Nanobody variants against a DUF4286 domain-containing protein

A helical histidine, able both to form hydrogen bonds and to offer its ring for packing, marked the binding site on the target, a DUF4286 domain-containing protein from Cytophagia. All structures and binding effects described here were computed, and none was measured.

Target sequence: MILYNTTYSVADEVAADWLRWMKRFFLPAVMATELPVSHKILRLLTELDNGGTTYSVQLDFTTMADYAAYQQYHADALRERIQHRFGNQFISFDTLLEEA

Starting nanobody sequence: EVQLVESGGGLVQPGGSLTLSCAASGFTYIIFDMAWYRQAPGKKRELVAGILISGTADYMDSVKGRFTISRDNAKNSVYLQMNSLRAEDTAVYYCAAEVTGRYLHELYWGQGTLVTVSS

In silico complex, binder last:
């Protein structure tokens, strides 16, 4: 199982809207690709004082090939949707993980 | 040929209403997501409203309560009902369609329809 994690630091003013939109709109679009097999959103409980609310958005892929196809065919388009909706109100970084 | 054709734009007074329509043709895949964007002179194109195949809709904050997006999946059409129009709603409005498959993700655009809100 391959875990594709994106950590988002979201401005506090829009965090509730961002979370609702991710669940209702974004994640259904991700799952429509039929490449990830499951997803999860987690909120960081041990926040640093950085002016935002931190979330982990996790996608599980059965194989590296499915992850690679997601990145090749879908990831840029889906990221652009977030950028159009929330612009400069968040930052993010990605981590690719494997079960040990 | 894949085509998106917008209609319904025009000149309207502040407080007025318009309905934009977009008809999609030539698609061999299911259109998962349809949306309206707009671009005012000198500004970036911005997402106005989007609607999933399920009918779930989302709106930019400045149009919530005034604009309603809807879709007719049998006709591959999307509509934007615009009420209580303001001068700042003046823009070229573009229809967009997202086609998704395991190895396919494409975003298609119409040519745009101009909406002018002016007294």
């Amino acid at each position: 199982m391959i875990l594709y994690n994106t950590t988002y630091s979201v401005a506090d003013e829009v965090a509730a809207d961002w979370l609702r939109w991710m669940k209702r709109f974004f994640l259904p679009a991700v799952m429509a690709t039929e490449l990830p097999v499951s997803h999860k959103i987690l909120r960081l409980l041990t926040e640093l004082d950085n002016g935002g609310t931190t979330y982990s958005v996790q996608l599980d892929f059965t194989t590296m090939a499915d992850y690679a196809a997601y990145q090749q065919y879908h990831a840029d388009a889906l990221r652009e949707r977030i950028q159009h909706r929330f612009g400069n109100q968040f930052i993010s970084f990605d981590t690719l993980l494997e079960e040990a | 040929e894949v085509q998106l054709v917008e209609s319904g734009g025009g000149l309207v007074q502040p407080g007025g209403s318009l309905t934009l329509s977009c008809a999609a043709s030539g698609f061999t895949y299911i259109i998962f997501d349809m949306a309206w964007y707009r671009q005012a002179p000198g500004k970036k194109r911005e997402l106005v409203a989007g609607i999933l195949i399920s009918g779930t809709a989302d709106y930019m904050d400045s149009v919530k309560g005034r604009f309603t997006i809807s879709r007719d999946n049998a006709k591959n059409s999307v509509y934007l009902q615009m009420n209580s129009l303001r001068a700042e709603d003046t823009a070229v409005y573009y229809c967009a369609a997202e086609v998704t498959g395991r190895y396919l993700h494409e975003l298609y655009w119409g040519q745009g329809t101009l909406v002018t809100v002016s007294s």

Residues were numbered sequentially along each chain, not by an antibody scheme. That histidine, target H74, faced the binder's CDR3. CDR1 and CDR2 lay over target W21, F25, P28, A29 and A32, while acidic binder residues paired with target R81 and R85. Each mutant was built on and compared with the baseline, the best design up to that point.

T100→I changed a CDR3 threonine that rested against target T33. The prediction for a binder taking on this edit was a large improvement in binding, and the mutant became the baseline. I100 still met T33 and also reached target A29 and A32, while binder T56 gained contact with target F25 and binder K64 no longer sat near the like-charged target R20. The larger, nonpolar side chain probably covered the small alanines better than threonine had.

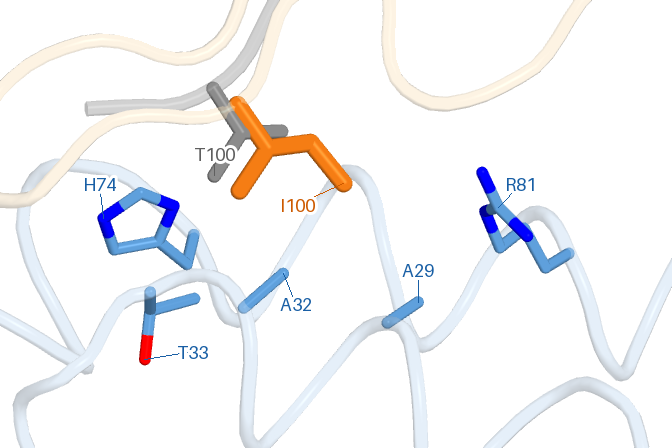
T100→I, with the old side chain in gray, the new one in orange, and target A29, A32, T33, H74 and R81 in blue. Only one of the repeated predictions is pictured each time, with dashes for its possible hydrogen bonds; the text counts only contacts that most of the models share.

E98→I replaced a CDR3 glutamate that formed a salt bridge with target R81. Adding it was expected to make binding far weaker, so E98 stayed. The mutant could not be placed reliably on the target. Isoleucine presumably left a nonpolar group where the arginine favored a negative charge.

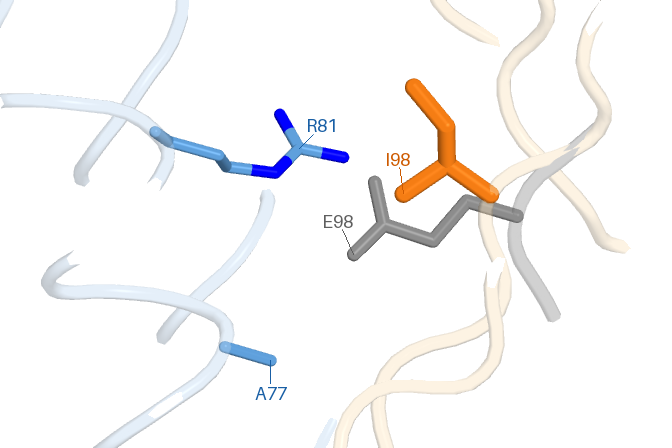
E98→I laid onto the baseline pose, with target A77 and R81.

G101→L added a side chain to a CDR3 residue whose backbone hydrogen-bonded to target H74. This variant was predicted to bind better and was carried forward. The backbone bond persisted, and binder L52 picked up contact with target P28. The leucine made no new contact itself, so the gain had no clear explanation, although replacing glycine may have steadied the loop.

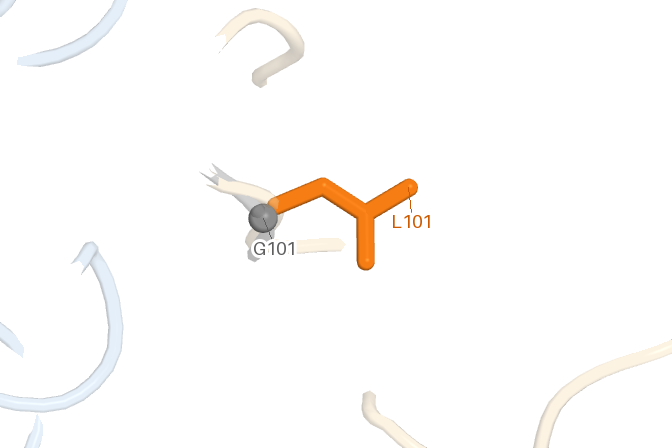
G101→L, with no target residue close enough to be drawn.

L104→H altered a CDR3 leucine that only grazed target Y73 and H74. With histidine in the sequence, computed affinity was far lower, and the edit was dropped. No dependable binding geometry emerged. The leucine's slight contacts did not account for such a loss; it may instead have supported the shape of CDR3.

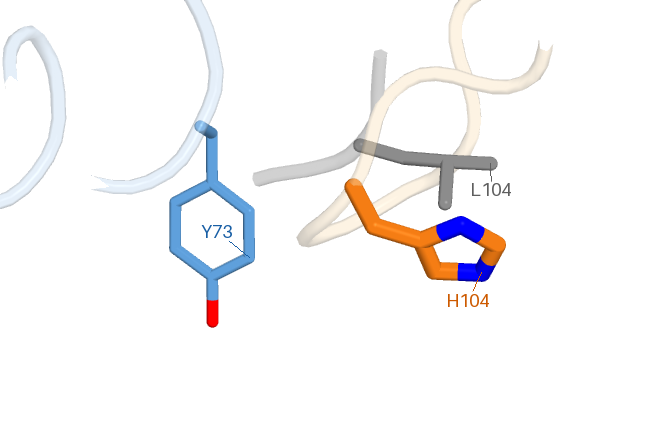
L104→H superimposed on the baseline pose beside target Y73.

R102→K exchanged one positive CDR3 residue for another. The arginine formed a salt bridge with target D66, lay against L35 and hydrogen-bonded to the E34 backbone, while its own backbone bonded to target H74. The modelled result was essentially no change in binding, and the baseline kept R102. Lysine preserved the L35 and H74 contacts but lost those with D66 and E34, and binder L52 slipped off target P28. The lost interactions therefore seemed to add little on balance.

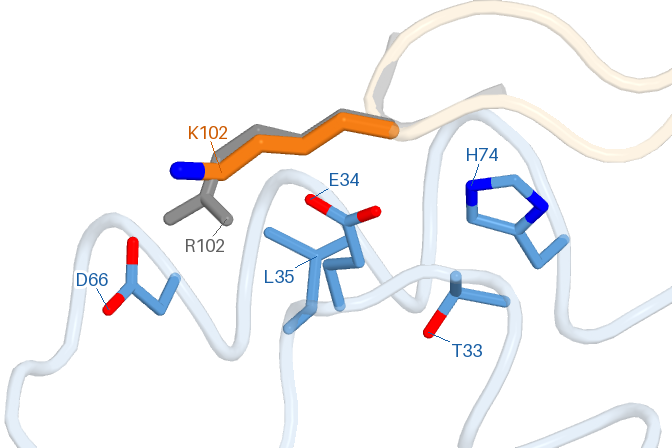
R102→K among target T33, E34, L35, D66 and H74.

R102→N put a short, neutral amide in place of the same arginine, beside target E34, L35, D66 and H74. This edit was predicted to make binding much weaker and was not retained. The complex had no well-defined arrangement. Taken with the lysine result, this suggested that the position needed length to reach L35, a positive charge near the target's acidic residues, or both.

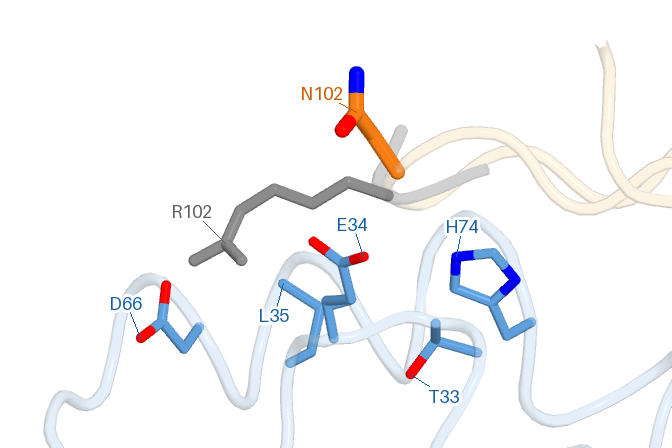
R102→N laid onto the baseline pose, with target T33, E34, L35, D66 and H74.

L104→P returned to the leucine at the edge of target Y73 and H74. The proline variant bound far worse in the predictions, leaving the baseline unchanged. Its position on the target was uncertain. Proline restricts the backbone whereas histidine adds polarity, and the poor showing of both was consistent with a structural role for leucine within the binder.

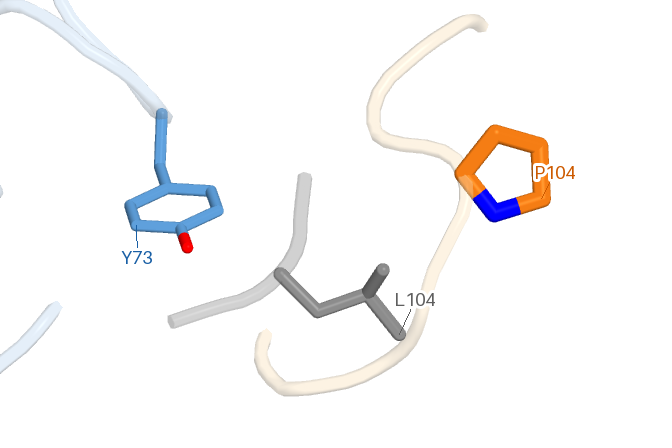
L104→P overlaid on the baseline pose next to target Y73.

H105→Y changed a CDR3 histidine that hydrogen-bonded to target H74 and nestled against H74, A77 and L78. Once tyrosine was in place, expected affinity fell steeply, and H105 was kept. No trustworthy model of the complex resulted. The longer ring probably could not fit the same space or reproduce the hydrogen bond.

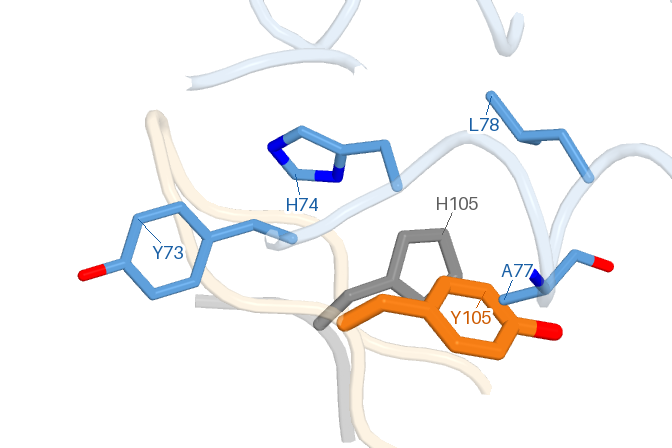
H105→Y laid onto the baseline pose, with target Y73, H74, A77 and L78.

I100→T restored the starting threonine where isoleucine covered target A29, A32 and T33, this time with binder L101 present. The computed result was a large loss of binding, so I100 remained. Threonine touched only T33. Binder L52 and H105 lost their packing with target P28 and L78, respectively, although framework L47 gained a backbone hydrogen bond to target H84. Nonpolar coverage of the alanines appeared to matter with either glycine or leucine at position 101.

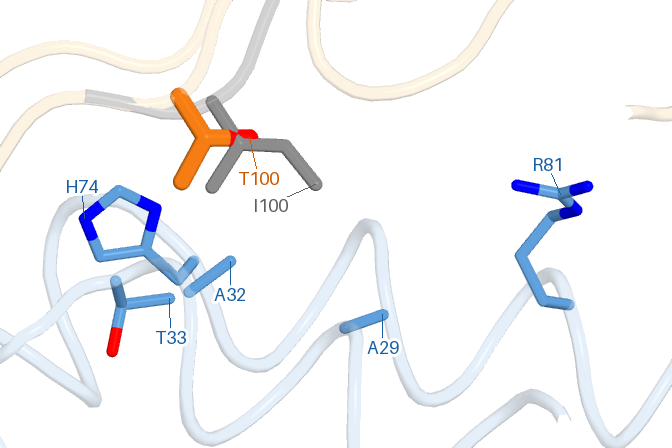
I100→T near target A29, A32, T33, H74 and R81.

A57→T + Y103→G combined edits to a CDR2 alanine that brushed target F25 and a CDR3 tyrosine that leaned on target A69 and Y73. Adding the pair was expected to weaken binding greatly, and neither edit was kept. The mutant had no reliable placement. Removing the aromatic ring and loosening the loop was a plausible cause, but neither edit was tested alone.

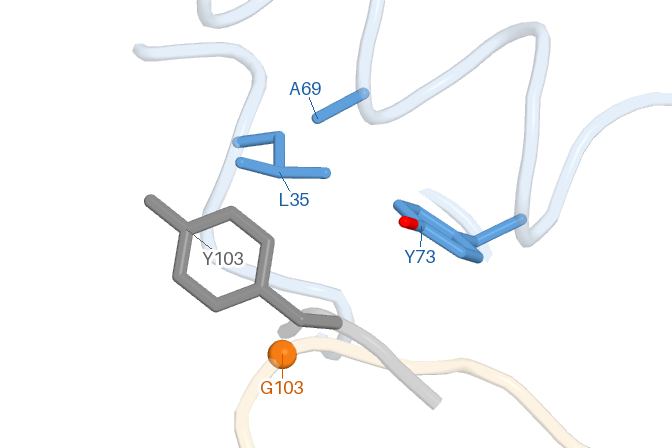
Y103→G with target L35, A69 and Y73.

H105→Q substituted a flexible amide for the histidine lying against target H74, A77 and L78. This variant was predicted to bind far worse and was set aside. Its contacts could not be assigned with confidence. Glutamine can form hydrogen bonds, so polarity alone seemed insufficient without the compact, flat ring.

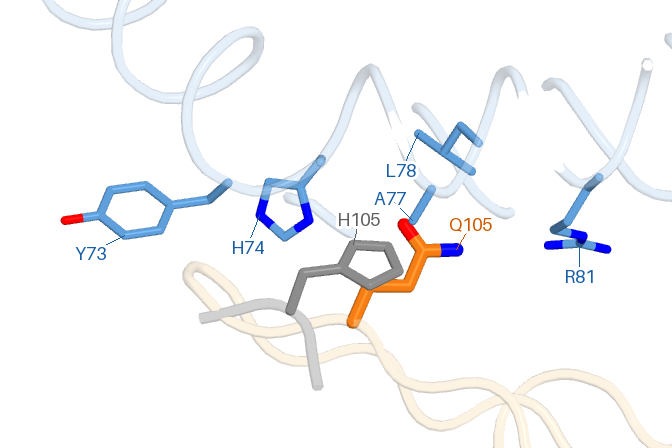
H105→Q among target Y73, H74, A77, L78 and R81.

D58→G removed a CDR2 side chain that sat against target W21 and F25 and formed a salt bridge with R85. With glycine in the sequence, modelled affinity was much lower, and D58 stayed. No convincing bound arrangement was found. The loss could have reflected the missing charge, the missing packing or a more mobile backbone.

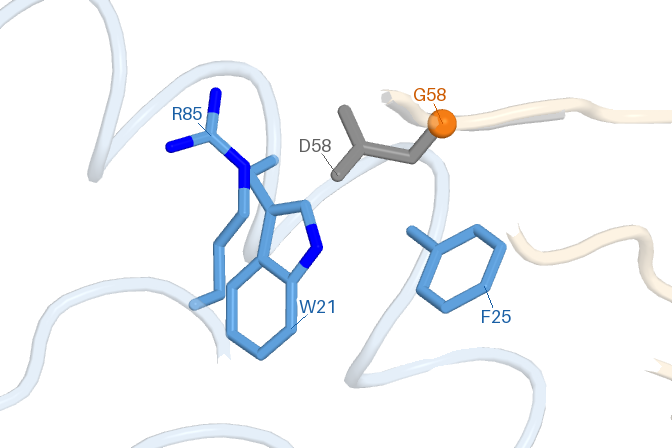
D58→G superimposed on the baseline pose, with target W21, F25 and R85.

D33→E + A57→S lengthened a CDR1 acid paired with target R81 and added a hydroxyl to the CDR2 alanine that skimmed target F25. The predicted result was an improvement in binding, and both edits entered the baseline. E33 kept the salt bridge, S57 made a backbone hydrogen bond to target R24, and binder D58 gained packing against target R85. Meanwhile, binder E98 lost its bridge to R81, and binder L52 its contact with target P28. The longer acid may have engaged R81 more comfortably, or CDR2 may have seated better, but the contributions could not be separated.

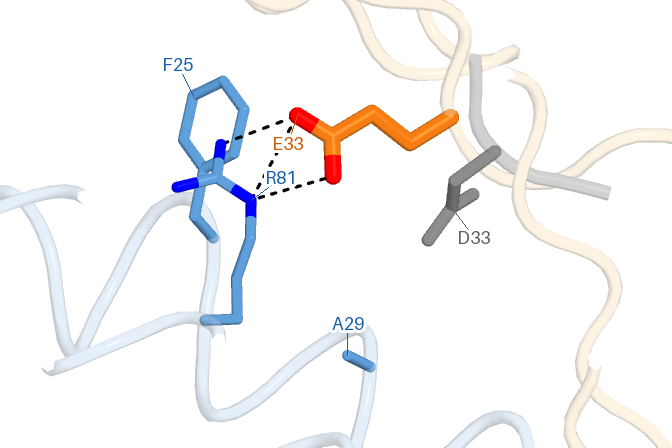
D33→E with target F25, A29 and R81.

H105→V placed a small, branched side chain where histidine bonded to target H74 and contacted A77 and L78. Adding it was expected to make binding weaker, and the baseline stood. Valine made only glancing contact with target Y73, H74 and A77, and framework Y37 parted from target H84. It was probably small enough to be accommodated, but could neither fill the space nor supply the hydrogen bond.

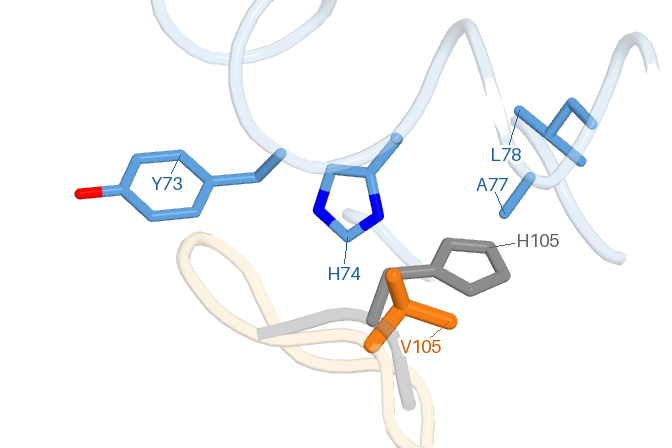
H105→V beside target Y73, H74, A77 and L78.

D58→P + H105→Q changed both the CDR2 aspartate on target W21, F25 and R85 and the CDR3 histidine on target H74, A77 and L78. The double mutant was computed to bind far worse and was not carried forward. Its orientation on the target was unresolved. H105→Q alone had caused a large predicted loss on the preceding baseline, so the effect of proline remained unknown.

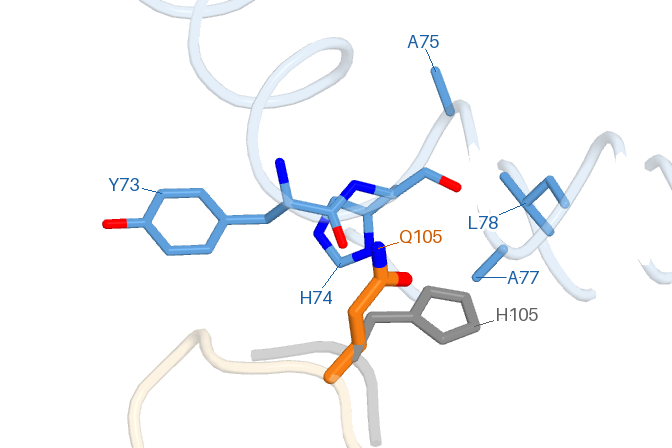
H105→Q laid onto the baseline pose, with target Y73, H74, A75, A77 and L78.

F32→D replaced a CDR1 phenylalanine that lay across target P28, A29 and A32. Once aspartate was present, predicted affinity was far lower, and F32 was retained. The modelling gave no dependable complex. A short, charged side chain was probably a poor partner for this nonpolar stretch of helix, covering less of it and being costly to bury.

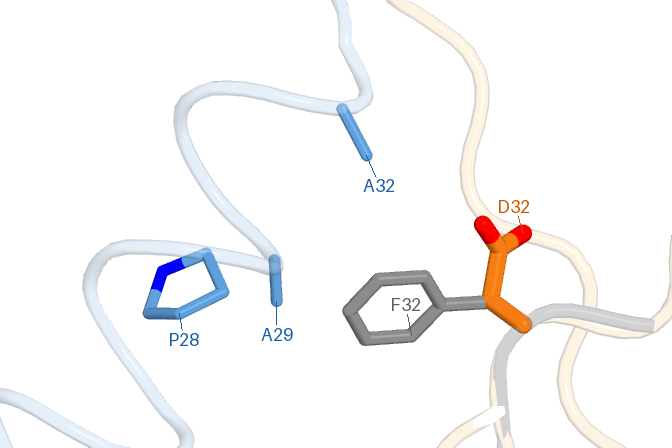
F32→D overlaid on the baseline pose, with target P28, A29 and A32.

The best design overall carried D33→E + A57→S + T100→I + G101→L. It was predicted to bind far better than the starting nanobody, and its interface was modelled with confidence.

Final sequence: EVQLVESGGGLVQPGGSLTLSCAASGFTYIIFEMAWYRQAPGKKRELVAGILISGTSDYMDSVKGRFTISRDNAKNSVYLQMNSLRAEDTAVYYCAAEVILRYLHELYWGQGTLVTVSS

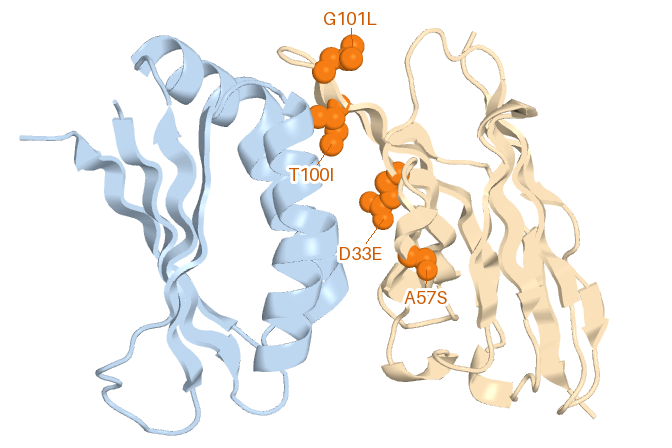
The whole final complex, with the target in pale blue, the binder in pale orange and the side chains that differ from the start as orange spheres.

Overall, the predictions favored nonpolar coverage of the target helix from P28 to T33, supplied by binder F32 and I100. They also favored acids at binder positions 33, 58 and 98, near target R81 and R85, although E98 was tested only before its salt bridge was lost. Around target H74, the preferred CDR3 had histidine at 105, a long, positive side chain at 102, and leucines at 101 and 104 that may have shaped the loop. Support for binder E33 and S57, and for Y103 against target A69 and Y73, came only from paired edits.

The changes to avoid, according to the predictions, were a small polar or charged residue at binder position 32 or 100, removal of the acid at 58 or 98, a short neutral residue at 102, histidine or proline at 104, and tyrosine, glutamine or valine at 105.